Fitting a minibinder to a Paenibacillus protein

How do you cover a largely oily stretch of helices without stranding the charged groups among them? Burying hydrocarbon is generally favorable, but a charge taken out of water needs a partner. This is the problem posed by our target, a predicted signal transduction protein from Paenibacillus.

The target sequence: MRAISQGANDVGDMIYSLASMFRHMVKDKTTITLHEEIENCRRYLELTRIRYRDKLQYSIDMDERLGGYNIMKLSVQPVIENYLVHGLGLDRTDNHIAIEVESDQGNLVIRVADNGNGIDPERLQKIQQELRQPSMQEHGSLGLKNVHERLRIWYGDGYGITVESVSTVGTTVTIRVPLH

The starting minibinder, 71 residues long: DLEDIFAEFDNDDDDGNGDEKFLRFLSKLQQPLKRQAEAAAGEEPTFESVQARFFYQQFRRLLRLLRRFRQ

Modelled complex:
Amino acid sequence: MRAISQGANDVGDMIYSLASMFRHMVKDKTTITLHEEIENCRRYLELTRIRYRDKLQYSIDMDERLGGYNIMKLSVQPVIENYLVHGLGLDRTDNHIAIEVESDQGNLVIRVADNGNGIDPERLQKIQQELRQPSMQEHGSLGLKNVHERLRIWYGDGYGITVESVSTVGTTVTIRVPLH
Amino acid sequence: DLEDIFAEFDNDDDDGNGDEKFLRFLSKLQQPLKRQAEAAAGEEPTFESVQARFFYQQFRRLLRLLRRFRQ
Repeated sequence: MRAISQGANDVGDMIYSLASMFRHMVKDKTTITLHEEIENCRRYLELTRIRYRDKLQYSIDMDERLGGYNIMKLSVQPVIENYLVHGLGLDRTDNHIAIEVESDQGNLVIRVADNGNGIDPERLQKIQQELRQPSMQEHGSLGLKNVHERLRIWYGDGYGITVESVSTVGTTVTIRVPLH
Repeated sequence: DLEDIFAEFDNDDDDGNGDEKFLRFLSKLQQPLKRQAEAAAGEEPTFESVQARFFYQQFRRLLRLLRRFRQ
């Protein structure tokens, strides 16, 4: 009985949570703490696991001393969403995504690595070229170009997103911003 | 106005079908967000124009995820 009620309640909670997350996205505040951004990512992954249960696993490894630094909101979550839309294999039982957070030479470095299908080399090269160009055009970047441009304009050139990928193995998106 | 649409969603006390309430909310957001992103199209990116296009992109991703969750 509780399990049945939990199942139906989980779907309703998921819909409400997604609406609330989108409302938070468009509100005024531009930066939040890293702790808040990562907790939003965790909440989003847990909502997704309501549907996929054991077919999706995730890990978050963050130096807790970094949690109080500020980051532009929605710098990490869109990368998670990109994986869920494009990388998650519906017929696989071993889907995995990892978030690793560390500092490096006065920068915050966030790596989001998945074991999805990866990106073939020709497409990867185009995505990497798009990220290097100051352009609003987004043709094959999996939505990453807009995230990158938000970070670059806010934090400056040299900050933003890089992508590494091996077809059939997975993709790693690295987000680099300054420590504040 | 996006703020008005959000206020309507927060204040709607209809306790009927939650999915229907959410779908009405989404249907009200699509055109304002699309217009904002289209108005931001231009030659030179500014923070505001990038934000507008980013928000519409995230909205479309939300719709795609919801379709996958409901299937």

Every structure here is modelled and every binding verdict is a prediction drawn from it, with nothing measured. Each candidate is made from the current lead and compared with it, and its replacements are kept only if it does better.

What happens to binding if we go with R68W? Prediction: it is roughly unchanged. In the binder's third helix, Arg68 hydrogen-bonds to the backbone of target Leu84 and, through its own backbone, to target Arg51. Tryptophan lies against Arg51 instead, apparently an even trade of polar contact for packing.

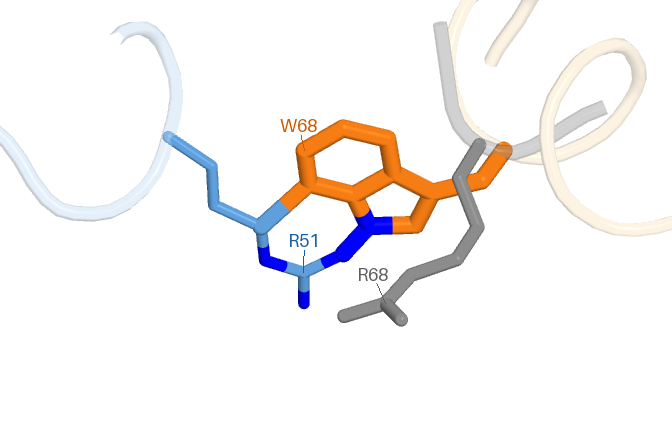
R68W beside target Arg51, with the old binder laid onto the new pose, the old side chain gray, the new one orange and target residues blue. These views use one predicted model apiece and draw its polar contacts as dashes; the text follows the consensus of the predictions, so the two can differ.

How would you characterise the impact of F55I on the bound state? Prediction: the bound state is essentially unaltered. Binder Phe55, in the third helix, rests on target Met25, whereas isoleucine only grazes Phe22, Met25 and Val26. The ring seems dispensable here.

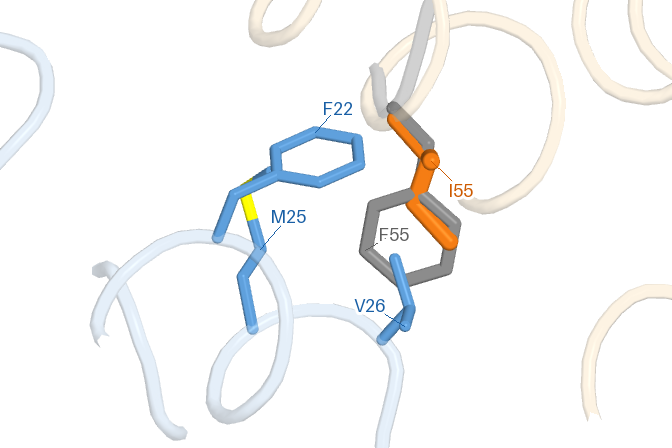
F55I with target Phe22, Met25 and Val26.

What does V50K do to affinity for the target? Prediction: it reduces it. Binder Val50, early in the third helix, nestles among target Met136, Glu149, Arg150 and Ile153. Lysine cannot be placed reliably, but a long, positive side chain plausibly suits neither that space nor neighboring Arg150.

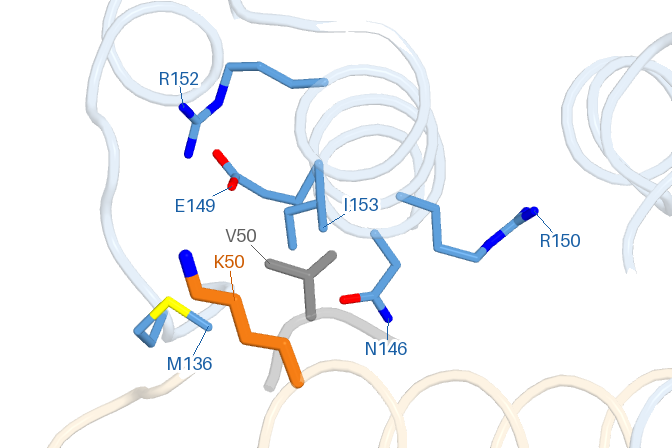
V50K among target Met136, Glu149, Arg150 and Ile153.

What would you expect if Q57M+L62Y were applied to the third helix? Prediction: roughly unchanged binding. Binder Met57 touches target Asn146 but gives up glutamine's hydrogen bond to it. Binder Tyr62 keeps leucine's contacts with target Leu18 and Phe22 and adds hydrogen bonds to Gln77 and Glu81. Gains and losses may cancel.

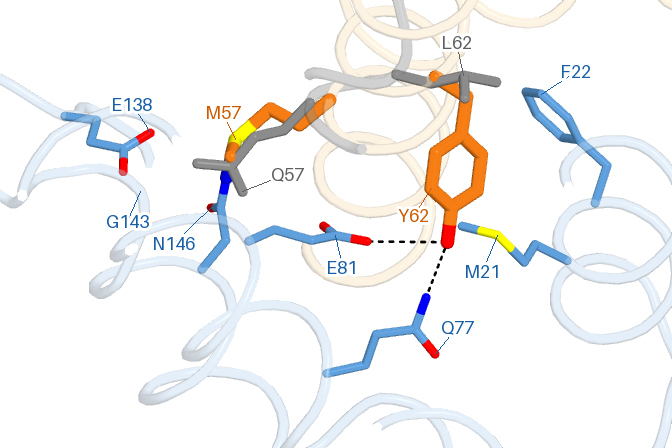
Q57M+L62Y with target Phe22, Gln77, Glu81 and Asn146.

What happens to binding with F54W+Q58M? Prediction: it gets weaker. Binder Phe54 sits among target Leu74, Pro78, Asn146, Val147 and Arg150, while binder Gln58, a turn along, touches target Met25 and hydrogen-bonds to Glu81. Neither new side chain has a dependable position. Excess bulk, a lost hydrogen bond or both could be responsible.

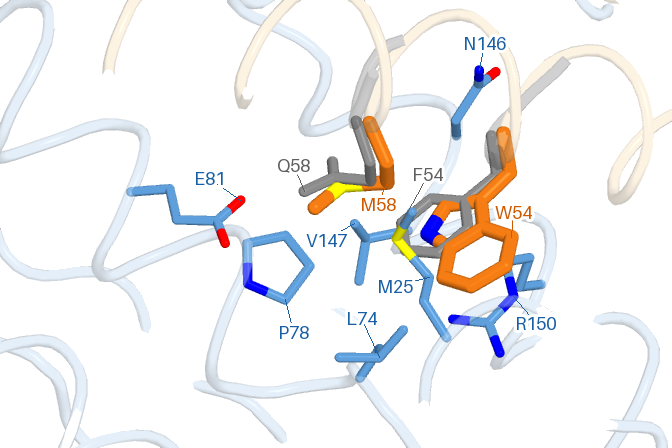
F54W+Q58M with target Met25, Leu74, Pro78, Glu81 and Arg150.

How does F47W+F54Y affect the bound state? Prediction: it is destabilised. Binder Phe47, near the start of the third helix, lies against target Met72, Ile153 and Trp154. Both replacements add size and a polar group to closely surrounded rings, which may spoil their fit, though the new placements are uncertain and neither is tested alone.

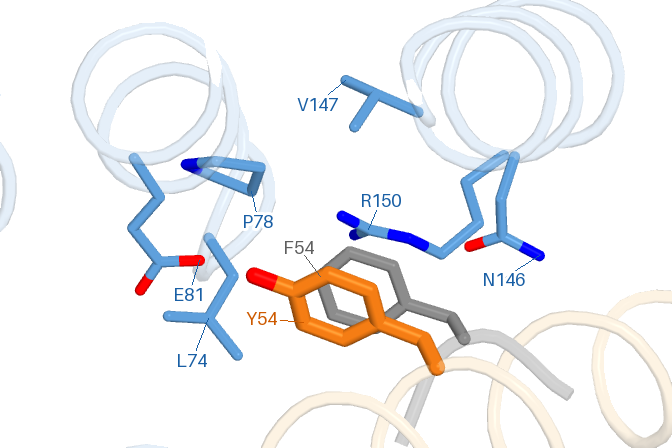
F54Y with target Leu74, Pro78, Asn146, Val147 and Arg150.

What does L65M do to affinity? Prediction: it leaves it about the same. Binder Leu65, late in the third helix, leans on target Tyr44. Methionine's position is unresolved, but its similar size and oiliness may make it an adequate substitute.

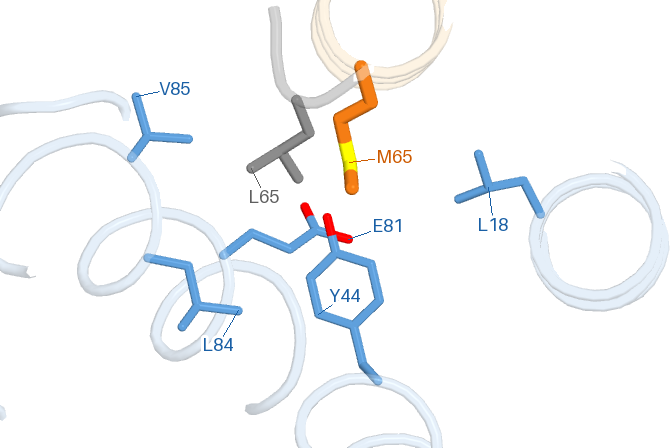
L65M near target Tyr44, Glu81 and Leu84.

What would you expect from L62I+L66F? Prediction: stronger binding, and this candidate replaces the starting design as the current lead. Binder Ile62 keeps target Phe22 but lets go of Leu18, which binder Phe66 touches as leucine did. Elsewhere, binder Leu26, Leu65 and Arg68 gain contacts with target Phe22, Glu81 and Val85, respectively. The reshaped hydrophobic face may seat better, though neither replacement can be credited alone.

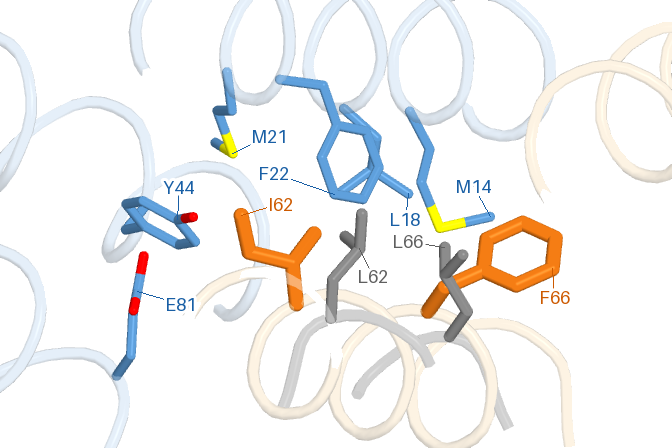
L62I+L66F with target Met14, Leu18, Met21 and Phe22.

What happens if we go with R68W on this lead? Prediction: binding gets weaker. Binder Arg68 now lies along target Val85 and hydrogen-bonds to its backbone. Tryptophan turns to target Arg51 and Tyr52, while binder Arg61 and Leu65 lose packing against target Glu81, and Leu65 against Leu84 too. Those losses may explain why a previously neutral replacement is now costly.

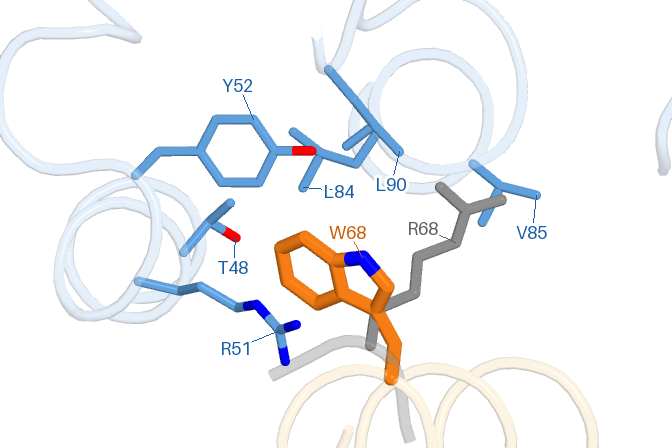
R68W with target Arg51, Tyr52, Leu84 and Val85.

How would you characterise the impact of Q57S? Prediction: the bound state is much as before. In the current lead, binder Gln57 hydrogen-bonds to target Glu138. The shorter serine bonds to target Asn146 instead, and binder Arg61 gains a bond to the backbone of target Leu142. One polar arrangement seems as serviceable as the other.

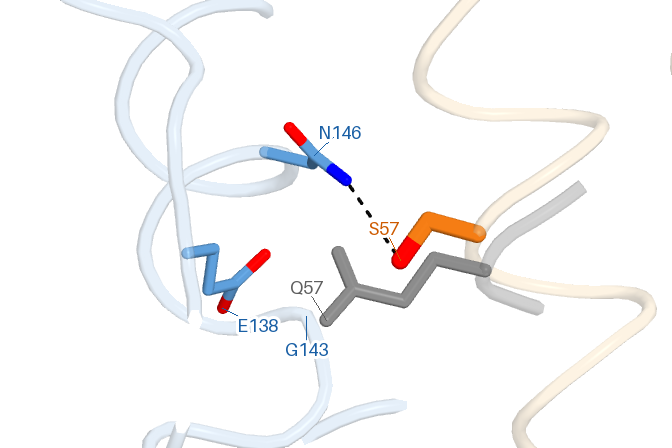
Q57S with target Glu138, Gly143 and Asn146.

What does F22I+F66Y do to affinity? Prediction: very little. In the second helix, binder residue 22 moves from target Ile15 and Leu18 to Gly12, while binder residue 66 moves from target Leu18 to Val11. Other contacts come and go, suggesting a rearrangement without net benefit.

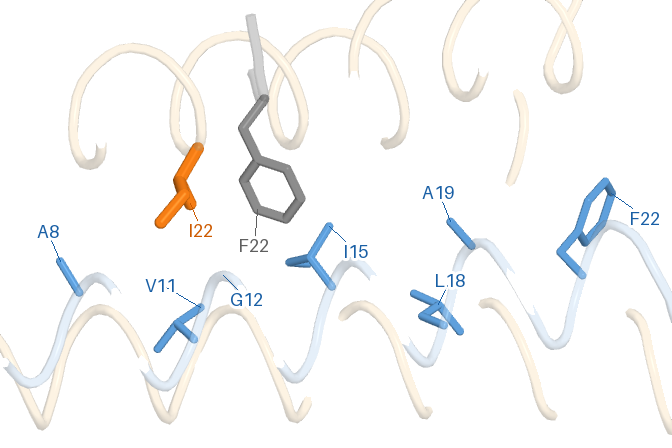
Binder replacement F22I with target Gly12, Ile15 and Leu18.

What would you expect if R60L+F69L were applied? Prediction: stronger binding, so both join the current lead. Near the end of the third helix, binder Phe69 touches target Met14 and Thr48; leucine reaches Leu47 and Arg51 as well. Binder Leu33 and Arg70 also gain contacts, although Leu65 loses some. The smaller side chain may fit better. Binder residue 60 has no lasting target contact in either form, but an indirect contribution remains possible.

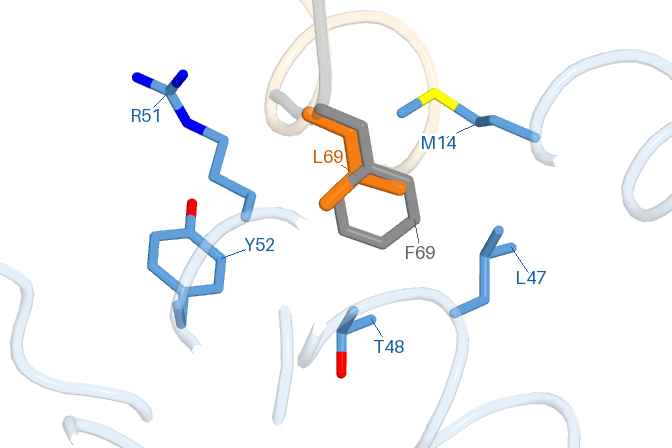
F69L among target Met14, Leu47, Thr48 and Arg51.

What happens to binding if we go with L2Y? Prediction: it improves, and the replacement is kept. In the binder's first helix, both leucine and tyrosine meet target Val26. A broad ring might cover it better, but the contacts do not explain the gain.

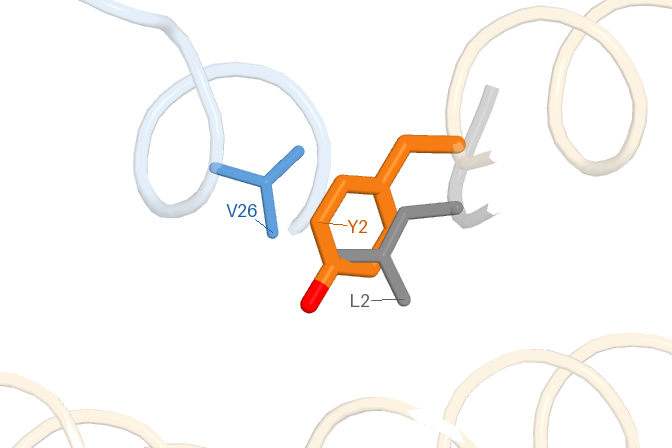
L2Y beside target Val26.

How does F9L+F66M affect the bound state? Prediction: it is destabilised. Binder Phe9, in the first helix, covers target Ile15 and Ala19, whereas leucine merely brushes Ala19. Binder Phe66 spans target Met14 and Leu18, whereas methionine keeps only Leu18. Thinner hydrophobic coverage at either position is a plausible cause, despite new contacts from binder Arg68.

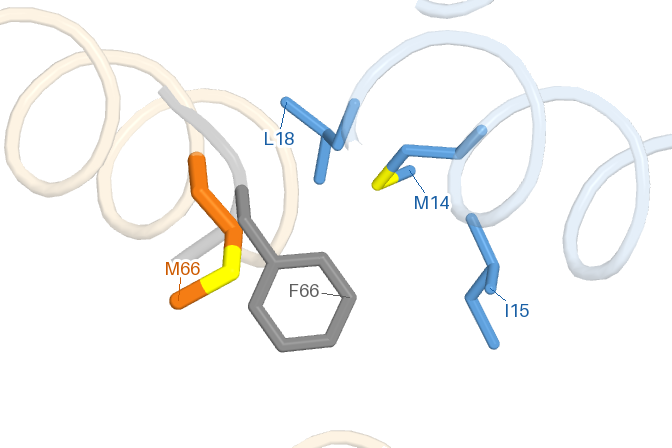
F66M with target Met14, Ile15 and Leu18.

What does L33K+R53Q do to affinity? Prediction: it reduces it sharply. Binder Leu33, in the second helix, rests on target Met25, while lysine finds no stable partner. Binder Gln53 sits more firmly on target Met136 than arginine did, and binder Glu44 gains a salt bridge to target Arg152, but binder Phe9, Phe25 and Leu26 lose hydrophobic contacts. Charge on an oily face is a likely culprit, though the pairing prevents certainty.

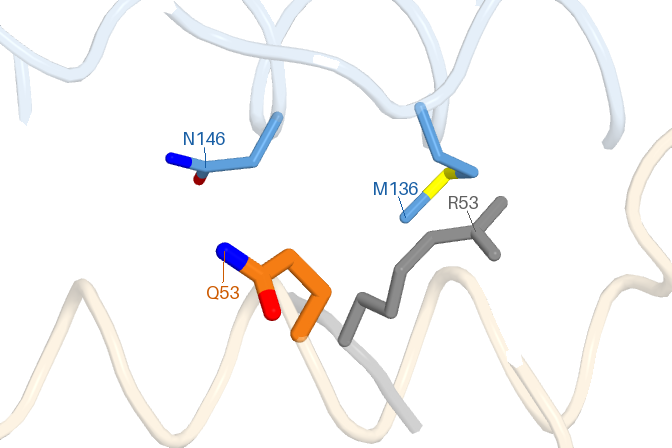
R53Q with target Met136 and Asn146.

What would you expect from L26W? Prediction: much weaker binding. Both side chains reach from the second helix to target Phe22. With tryptophan, however, binder Phe25 loses that ring, and binder Leu33 shifts onto it from target Met25. The bulky indole may disrupt its neighbors' packing.

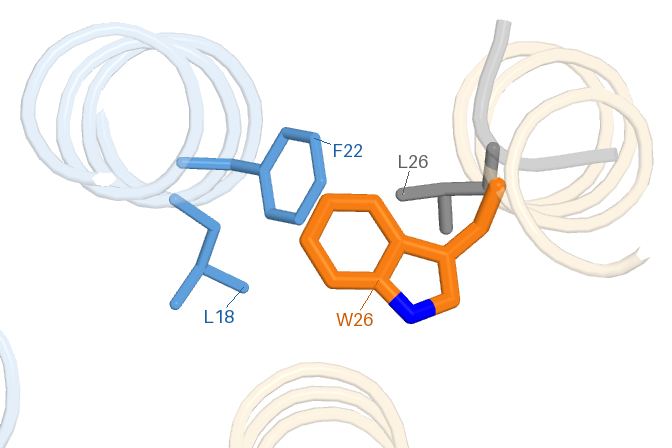
L26W with target Leu18 and Phe22.

What happens to binding with G18P? Prediction: it improves, giving a new current lead. At the start of the second helix, binder Gly18 scarcely reaches target Ile15, whereas proline settles against target Val11. Its ring adds hydrocarbon and may also steady the backbone, since proline is often comfortable in a helix's first turn.

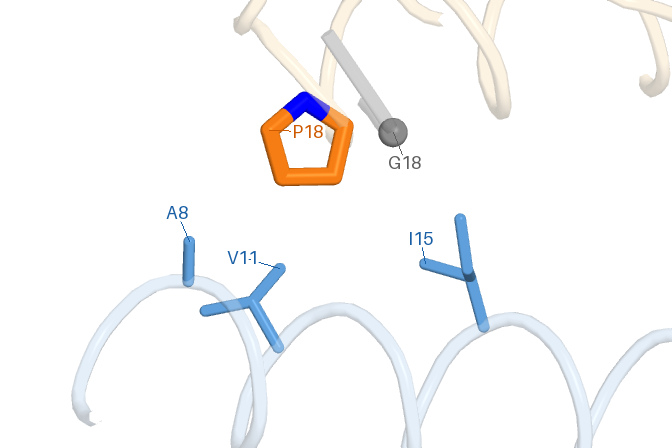
G18P with target Ala8, Val11 and Ile15.

The best design overall carries L2Y+G18P+R60L+L62I+L66F+F69L. It is predicted to bind far better than the start, with a confidently modelled interface.

Its sequence: DYEDIFAEFDNDDDDGNPDEKFLRFLSKLQQPLKRQAEAAAGEEPTFESVQARFFYQQFLRILRLFRRLRQ

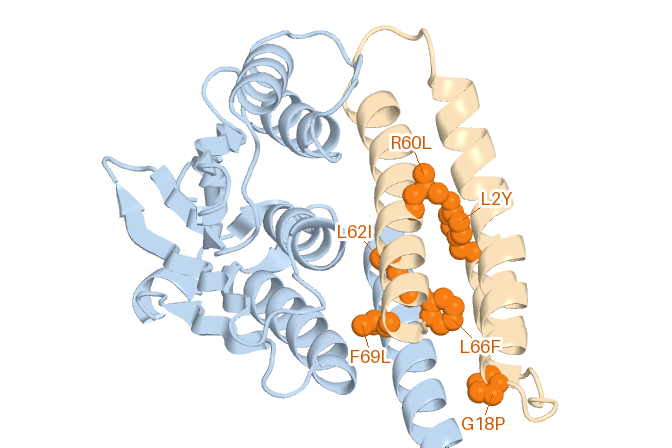
The final complex, with the target pale blue, the binder pale orange and side chains that differ from the start as orange spheres.

So what does this target want? The predictions favor a closely fitted hydrophobic cover over the target helix running from Val11 to Val26. Binder Phe6, Phe25, Leu26, Leu29, Phe59 and Ile62 gather around target Phe22, flanked by binder Phe9 and Leu33. Tyrosine at binder position 2 and proline at 18 each help on their own. Isoleucine at 62, an aromatic ring at 66 and leucines at 60 and 69 are supported only by paired replacements.

Along the binder's third helix, the predictions also favor keeping phenylalanines at 47 and 54 and a compact valine at 50. Polar partners complete the modelled interface: binder Asp10 meets target Arg23, binder Gln51 meets target Arg150, binder Gln58 and Arg61 meet target Glu81, and binder Arg68 meets the target backbone at Leu84 and Val85. Binder positions 55, 57 and 65 tolerate the alternatives tried.

The predictions argue against lysine at binder position 50, tryptophan at 26, and tryptophan at 68 once Ile62 and Phe66 are present. On paired evidence, they also discourage charge at 33, larger rings at 47 and 54, and removing the rings at 9 and 66.